Sequence changes in a nanobody designed against an AraC/XylS-type protein

The target was an HTH araC/xylS-type domain-containing protein from Actinomycetes.

Target sequence: MQLAFRRHLDLTPMAYLRQVRLGRAHEDLLAGGGPVTSVAHRWGYAHAGRFAVDYRRAYGVPPSETLRKNT

Starting nanobody, numbered sequentially like the target: QVQLVESGGGSVQAGGSLRLSCAASGTTYRFQLAGWFRQAPGKEREGVAALNNVNGKTYYADSVKGRFTVSLDNAKNTVYLQMNSLKPEDTALYYCAAAHSFRPSDDLESNMSYWGQGTQVTVSA

The predicted pose of the binder on its target:
Amino acid sequence: MQLAFRRHLDLTPMAYLRQVRLGRAHEDLLAGGGPVTSVAHRWGYAHAGRFAVDYRRAYGVPPSETLRKNT
Amino acid sequence: QVQLVESGGGSVQAGGSLRLSCAASGTTYRFQLAGWFRQAPGKEREGVAALNNVNGKTYYADSVKGRFTVSLDNAKNTVYLQMNSLKPEDTALYYCAAAHSFRPSDDLESNMSYWGQGTQVTVSA
Repeated sequence: MQLAFRRHLDLTPMAYLRQVRLGRAHEDLLAGGGPVTSVAHRWGYAHAGRFAVDYRRAYGVPPSETLRKNT
Repeated sequence: QVQLVESGGGSVQAGGSLRLSCAASGTTYRFQLAGWFRQAPGKEREGVAALNNVNGKTYYADSVKGRFTVSLDNAKNTVYLQMNSLKPEDTALYYCAAAHSFRPSDDLESNMSYWGQGTQVTVSA
């Protein structure tokens, strides 16, 4: 018997989509793909500022730091 | 490489308590998911407890609800399992698991990216 999350890991559909997109952005930054503004736009953020806030909350560092460590 | 190392296992009499720890190394990134699984001899591995670090929500197997508490220290990237009122049926090898990002799956185990080697918990009658 496995533990299971209810619908999108108990997130609203939009919150779940945002977290999946942040994961994709994280992978891009780990691969050295930038600039940060391009990554933000690629994954659905109109504003790089909001992306940086959400990214830092999810990963604990700003996206510019992840990019810098991998370029 | 991200590595998870469990500690805090051991032997205890029924009714006792143990606190398991799982330290992460090789990463500076926050985990979005963390949890504990266990496997008793002759049984399949089962989920015990998990924490969704995005919303702070915790999940427990019915057999441990009210007795076990999972937590995550983001500053240390360390996952804990407080186990109270232990029973002989809690005897198992306990594994820590975690992930930096969600996957498109409702299944907790399928979302985990990293796994520890396990720490033994033995509860005597």

Every structure and binding effect described here was computed, not measured.

The first candidate, Y29K/R30D/L33R/Y59I, was predicted to bind far worse than the starting design, which remained the baseline. In the binder's CDR1, Y29 had rested against target H26, L30, Y59, V61 and T66, R30 had hydrogen-bonded to the target backbone, and L33 had touched target F5. Placing charges against largely nonpolar surfaces may have been costly, but the variant could not be docked reliably and no single replacement could be blamed.

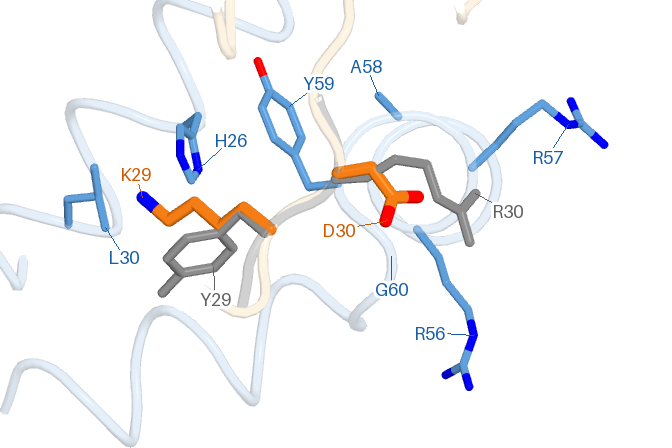
Y29K and R30D laid onto the starting pose near target H26, L30 and R56 to G60, with old side chains gray, new ones orange and target residues blue. Each close-up shows one of several predicted models, with close polar atoms joined by dashes; the text goes by what most predictions agree on, which may be fewer bonds.

N55W, in CDR2, was predicted to bind far better and became the baseline. The asparagine had touched target L11 and hydrogen-bonded to the backbone of D10. Tryptophan instead spread across target L11, A15 and R18 and hydrogen-bonded to Q19, as the binder settled into a shifted position. Its broad ring probably suited this patch by covering nonpolar surface while still offering a hydrogen-bond donor.

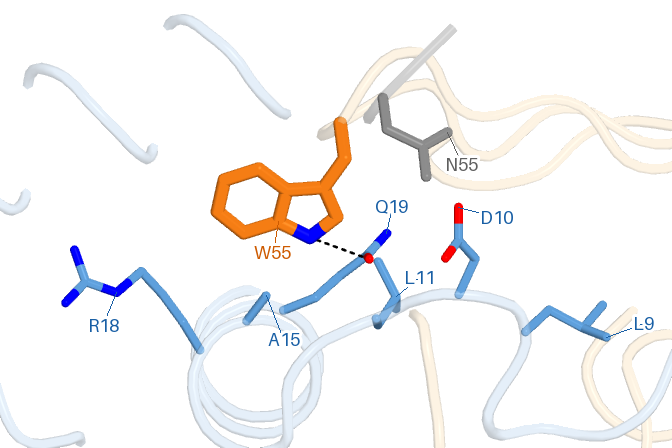
N55W beside target D10, L11, A15, R18 and Q19.

Next door, V54T was predicted to bind worse. Threonine kept the valine's contact with target Q19 and added a hydrogen bond to it, while binder S101 and R103 lost polar links to target E27. Burying a hydroxyl means stripping away its water, and the new bond may not have repaid that cost.

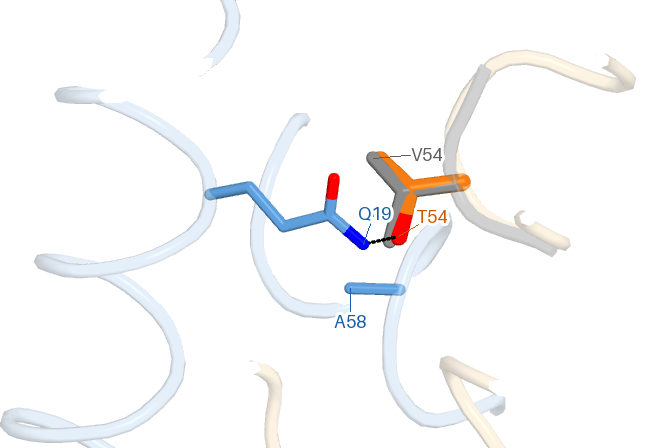
V54T with target Q19 and A58.

The CDR3 replacement P104L was also predicted to bind worse. Leucine added target Y16 to the proline's contact with V20, but the binder moved and its W55 left target L11. Losses away from the replaced residue may have outweighed the local gain.

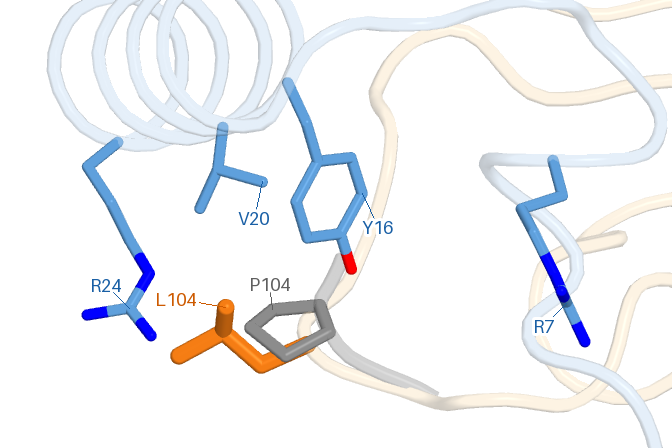
P104L near target Y16 and V20.

For R30P, the prediction was far worse binding. Arginine had lain along target A58, Y59 and G60, with hydrogen bonds to the backbones of R57 and Y59. Proline retained only a contact with target Y59. It has neither a long side chain nor a backbone NH, which probably explains why it could not hold this helix end.

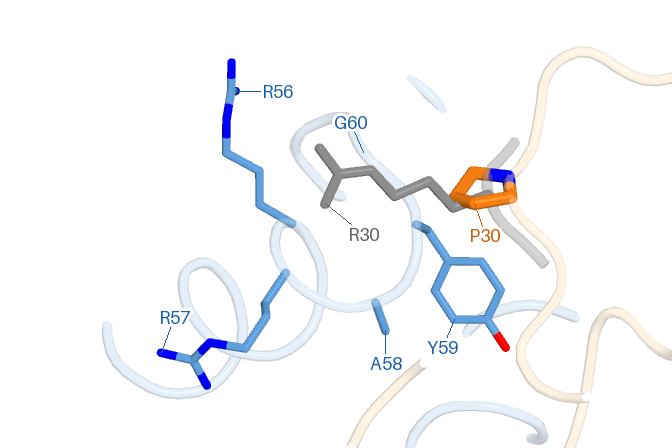
R30P beside target R56 to G60.

W55T/S105P was predicted to bind worse. Threonine only grazed target L11 and Q19, giving up the tryptophan's reach to A15 and R18. Binder S105 had been marginal to the interface, and proline there made no lasting contact, so the missing ring was the likelier cause.

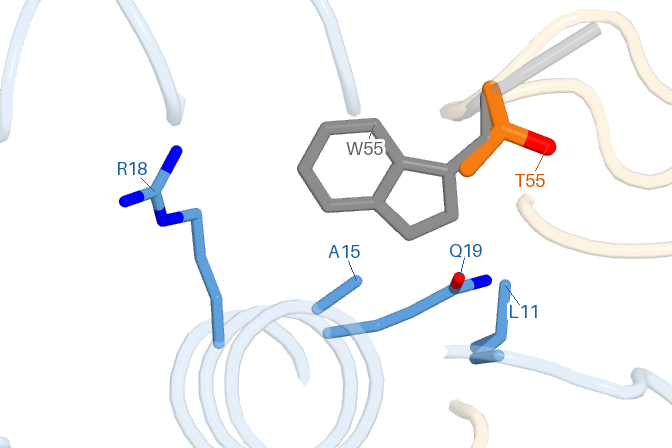
W55T with target L11, A15, R18 and Q19.

F102I left predicted binding about the same and was not kept. Like phenylalanine, isoleucine sat against target Y16, Q19 and V20, though it traded L11 for F5. This CDR3 position apparently did not require an aromatic ring.

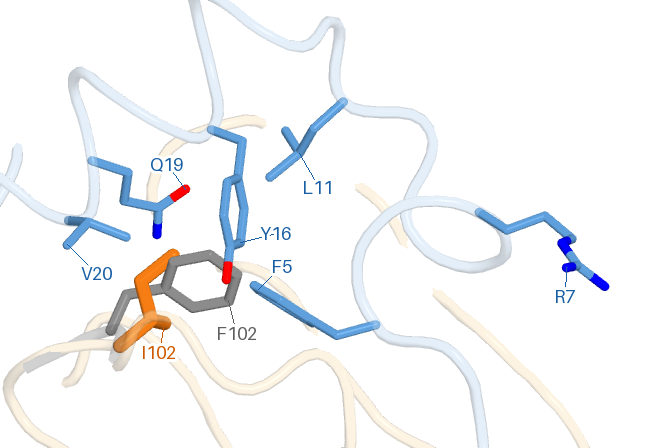
F102I among target F5, L11, Y16, Q19 and V20.

The combination Q32L/W55T/L108F/S113D was predicted to bind far worse. Leucine at binder position 32 touched target A58 and Y59 but could not make glutamine's hydrogen bonds to Q19 and Y59. Threonine again left the tryptophan's patch mostly uncovered. Binder F108 still met target F5 and L9 but lacked the backbone bond to F5, and position 113 had no stable contact in either form. Several losses probably added up.

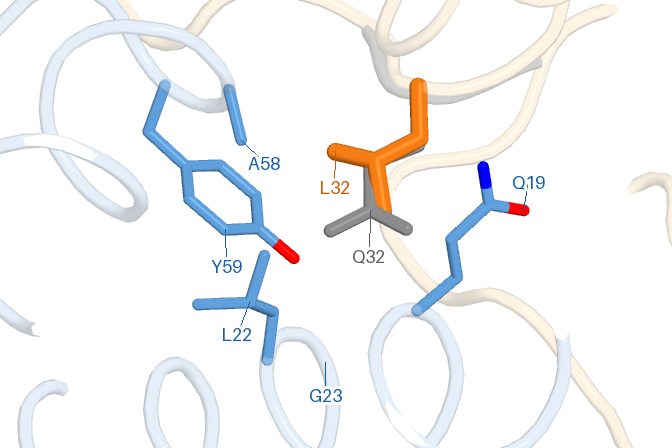
Q32L near target Q19, A58 and Y59.

Y29E/R30L was predicted to bind worse. Glutamate hydrogen-bonded to target H26 and T66 but gave up the tyrosine's contacts with L30 and V61. Leucine preserved the backbone pairing with target Y59, yet lost the arginine's bond to the R57 backbone. The new polar bonds seemed a poor substitute for what the original pair supplied.

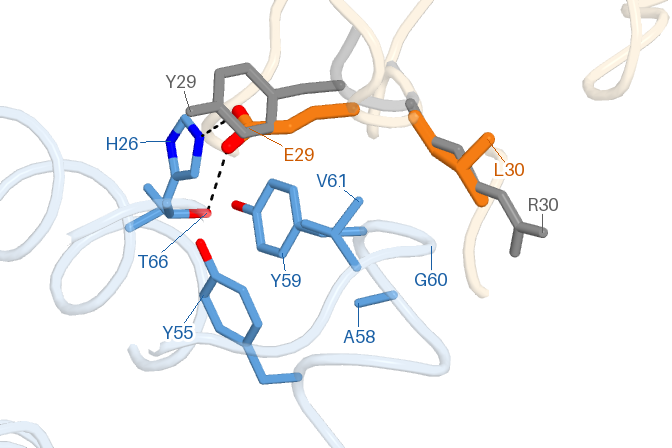
Y29E and R30L with target H26, A58 to V61 and T66.

With Y29V/Q32F/V54I/L108I, predicted binding was far worse, and no trustworthy arrangement of the complex emerged. Valine is much shorter than the tyrosine that had spanned target H26, L30, V61 and T66, and phenylalanine cannot reproduce the side-chain hydrogen bonds of binder Q32. Either could have mattered, as could the subtler changes facing target Q19, F5 and L9.

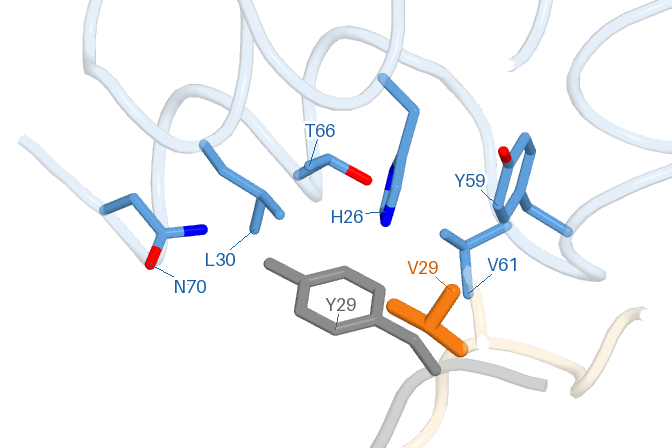
Y29V near target H26, L30, V61 and T66.

W55I/P104G was predicted to bind worse. Of the tryptophan's partners, isoleucine kept only target L11, suggesting that a hydrophobic side chain alone was not enough there. Glycine exchanged the proline's contact with target V20 for a backbone hydrogen bond to Y16 and may also have loosened CDR3, so the two effects could not be separated.

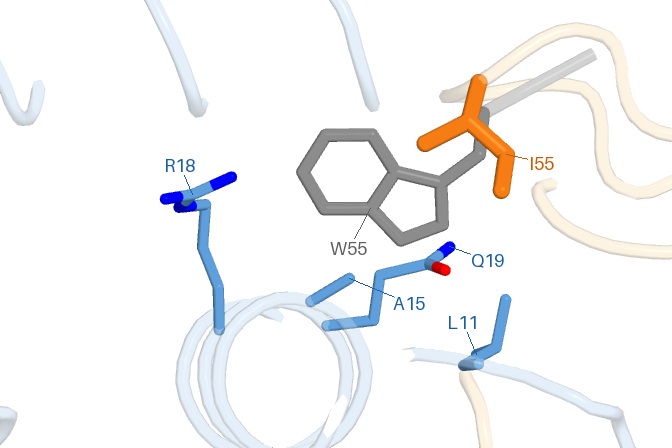
W55I with target L11, A15, R18 and Q19.

Y59F/S101L made little difference to predicted binding, and the baseline stood. In CDR2, phenylalanine stayed against target L9 without the tyrosine's hydrogen bond to its backbone. In CDR3, leucine replaced the serine's bond to target E27 with contacts along G23, H26 and E27. Both bonds looked dispensable, unless gains and losses had cancelled.

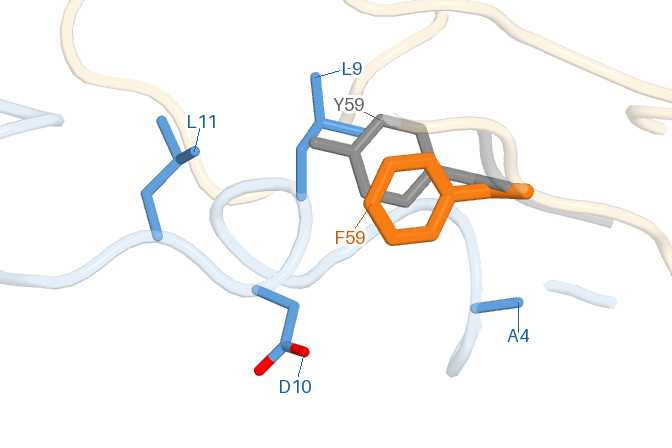
Binder Y59F beside target L9, D10 and L11.

W55T/Y59A was predicted to bind worse. Threonine once more only brushed target L11 and Q19. As the binder repositioned, alanine met target H8 and L9 but lacked the tyrosine's hydrogen bond. The decline matched the other candidates that had removed W55, leaving the alanine's share uncertain.

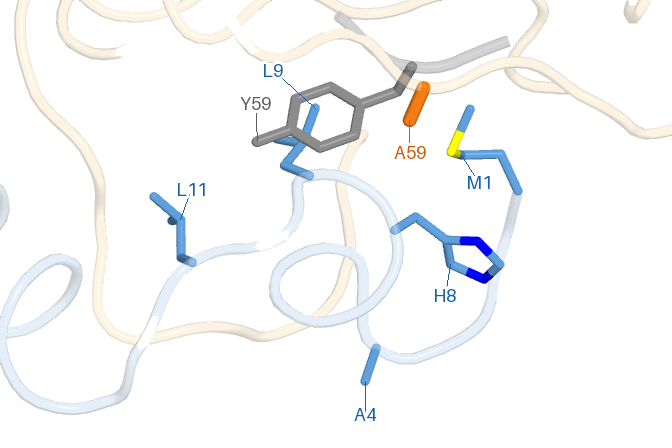
Binder Y59A near target H8, L9 and L11.

S105K was predicted to bind about as well as the baseline and was set aside. Serine had lightly touched target R7 and Y16, and lysine made only glancing contact with R6. Such a peripheral side chain probably had little influence.

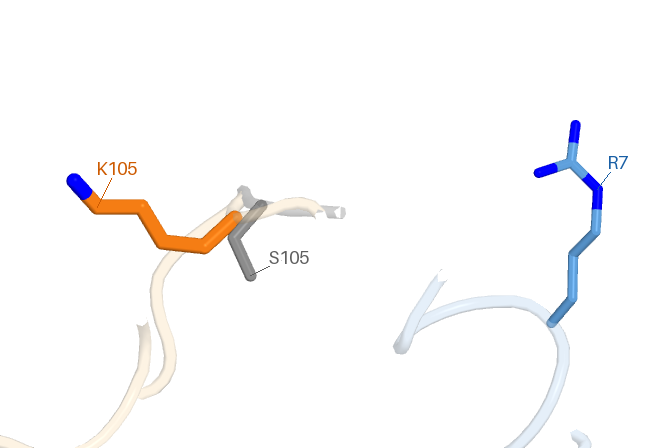
S105K near target R7.

Q32L/H100R/F102L/P104G was predicted to bind far worse. It removed the hydrogen-bonding side chain of binder Q32 and altered CDR3 residues that had met target Y59, L11, Y16, Q19 and V20. No dependable model of the complex was obtained, so the cause stayed unresolved, although every candidate that replaced Q32 had now fared badly.

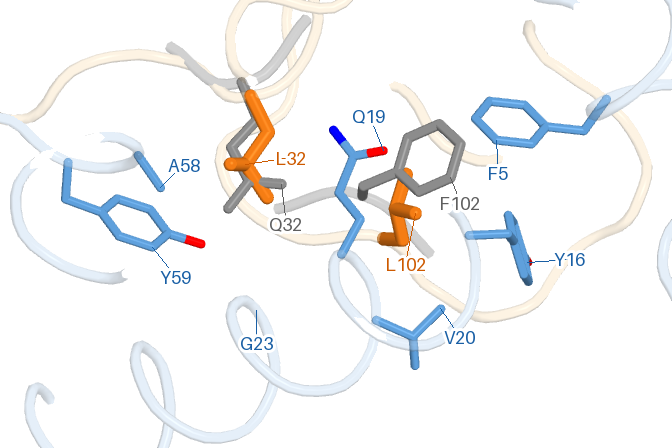
F102L and Q32L with target F5, Y16, Q19, V20, A58 and Y59.

A50V/F102I was predicted to bind better, and both replacements entered the baseline. Isoleucine made the same contacts as when it was tested alone without benefit, which pointed to A50V, at least in this pairing. Yet the CDR2 valine lost the alanine's contact with target F5 and scarcely reached L9. Its effect may have been indirect, since binder L33 now met target F5, and binder N52 and K57 closed against target L9.

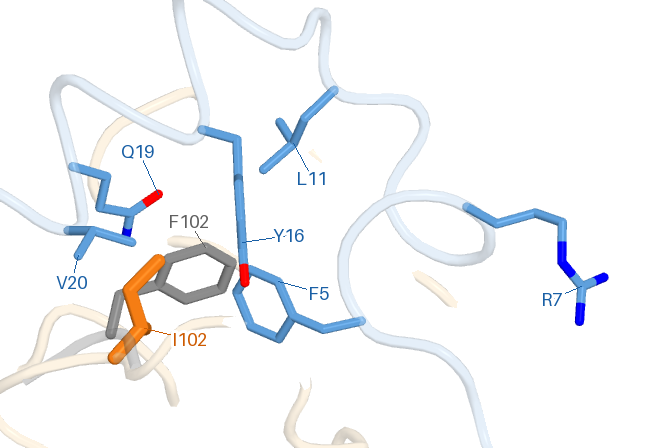
F102I among target F5, Y16, Q19 and V20.

V54F/P104M/S105K/N111Q was predicted to bind better still and was carried forward whole. Where valine had touched only target Q19, phenylalanine also reached L22, D54, R57 and A58, and its backbone hydrogen-bonded to target R57. Flexible methionine extended the proline's contact with target V20 to M1 and Y16. Binder K105 and Q111 kept their predecessors' contacts with target Y16 and F5, respectively. The wider nonpolar coverage was a plausible explanation, but neither V54F nor P104M was tested alone.

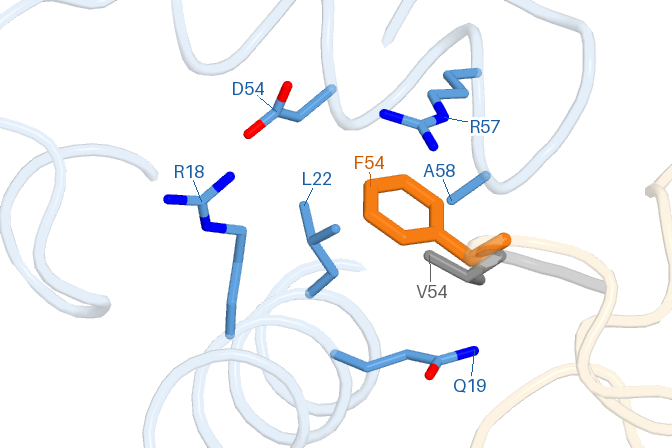
V54F with target Q19, L22, D54, R57 and A58.

R103K/D107S produced no clear change in predicted binding and was not adopted. Lysine kept the backbone hydrogen bond to target Y16 and added a salt bridge to E27, while serine, like aspartate, only skimmed target F5. Water competes for exposed charges, so the bridge may have added little, and binder Q32 also lost its bond to target Q19.

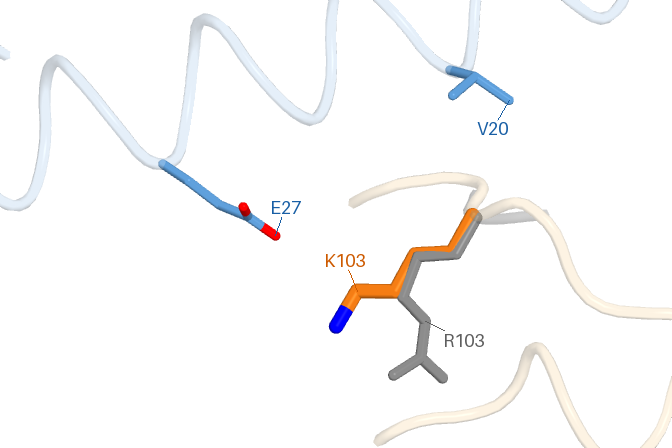
R103K near target V20 and E27.

The best design overall carried A50V/V54F/N55W/F102I/P104M/S105K/N111Q. It was predicted to bind far better than the starting nanobody, with a confidently modelled interface.

Final sequence: QVQLVESGGGSVQAGGSLRLSCAASGTTYRFQLAGWFRQAPGKEREGVAVLNNFWGKTYYADSVKGRFTVSLDNAKNTVYLQMNSLKPEDTALYYCAAAHSIRMKDDLESQMSYWGQGTQVTVSA

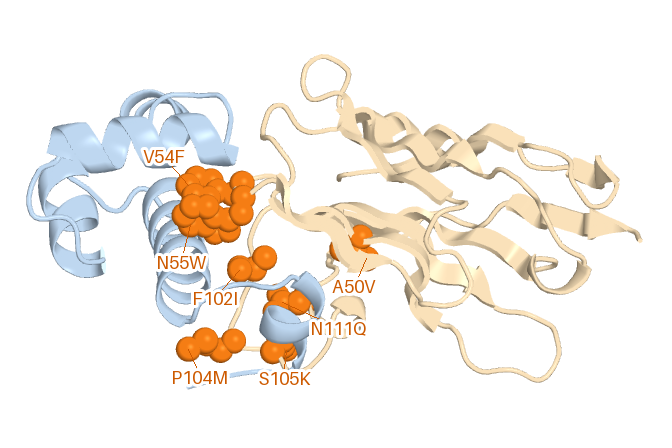
The whole final complex, with the target pale blue, the binder pale orange and side chains that differ from the start shown as orange spheres.

Against this target, the predictions favored broad nonpolar coverage supported by hydrogen bonds. The clearest preference was for tryptophan at binder position 55, across target L11, A15, R18 and Q19. In CDR1, they favored keeping Y29 against target H26, L30 and V61, and R30 along the backbone from target R57 to G60. They also favored the hydrogen-bonding Q32 near target Q19, although positions 29 and 32 were only ever changed alongside others.

On the surface formed by target F5, L9, Y16 and V20, the favored binder offered hydrophobic side chains at 33, 102, 104 and 108, with backbone hydrogen bonds from CDR3. Valine at binder position 50 helped when paired with I102. Phenylalanine at 54, reaching target L22 and A58, and methionine at 104 were supported only as part of a group, whereas binder positions 59, 101, 103, 105 and 107 tolerated some variation.

The predictions argued against proline at binder position 30, smaller residues at 55, threonine at 54, leucine at 104 and combinations that put new charges into CDR1. An added contact or hydrogen bond was no guarantee of better predicted binding, particularly when contacts elsewhere gave way.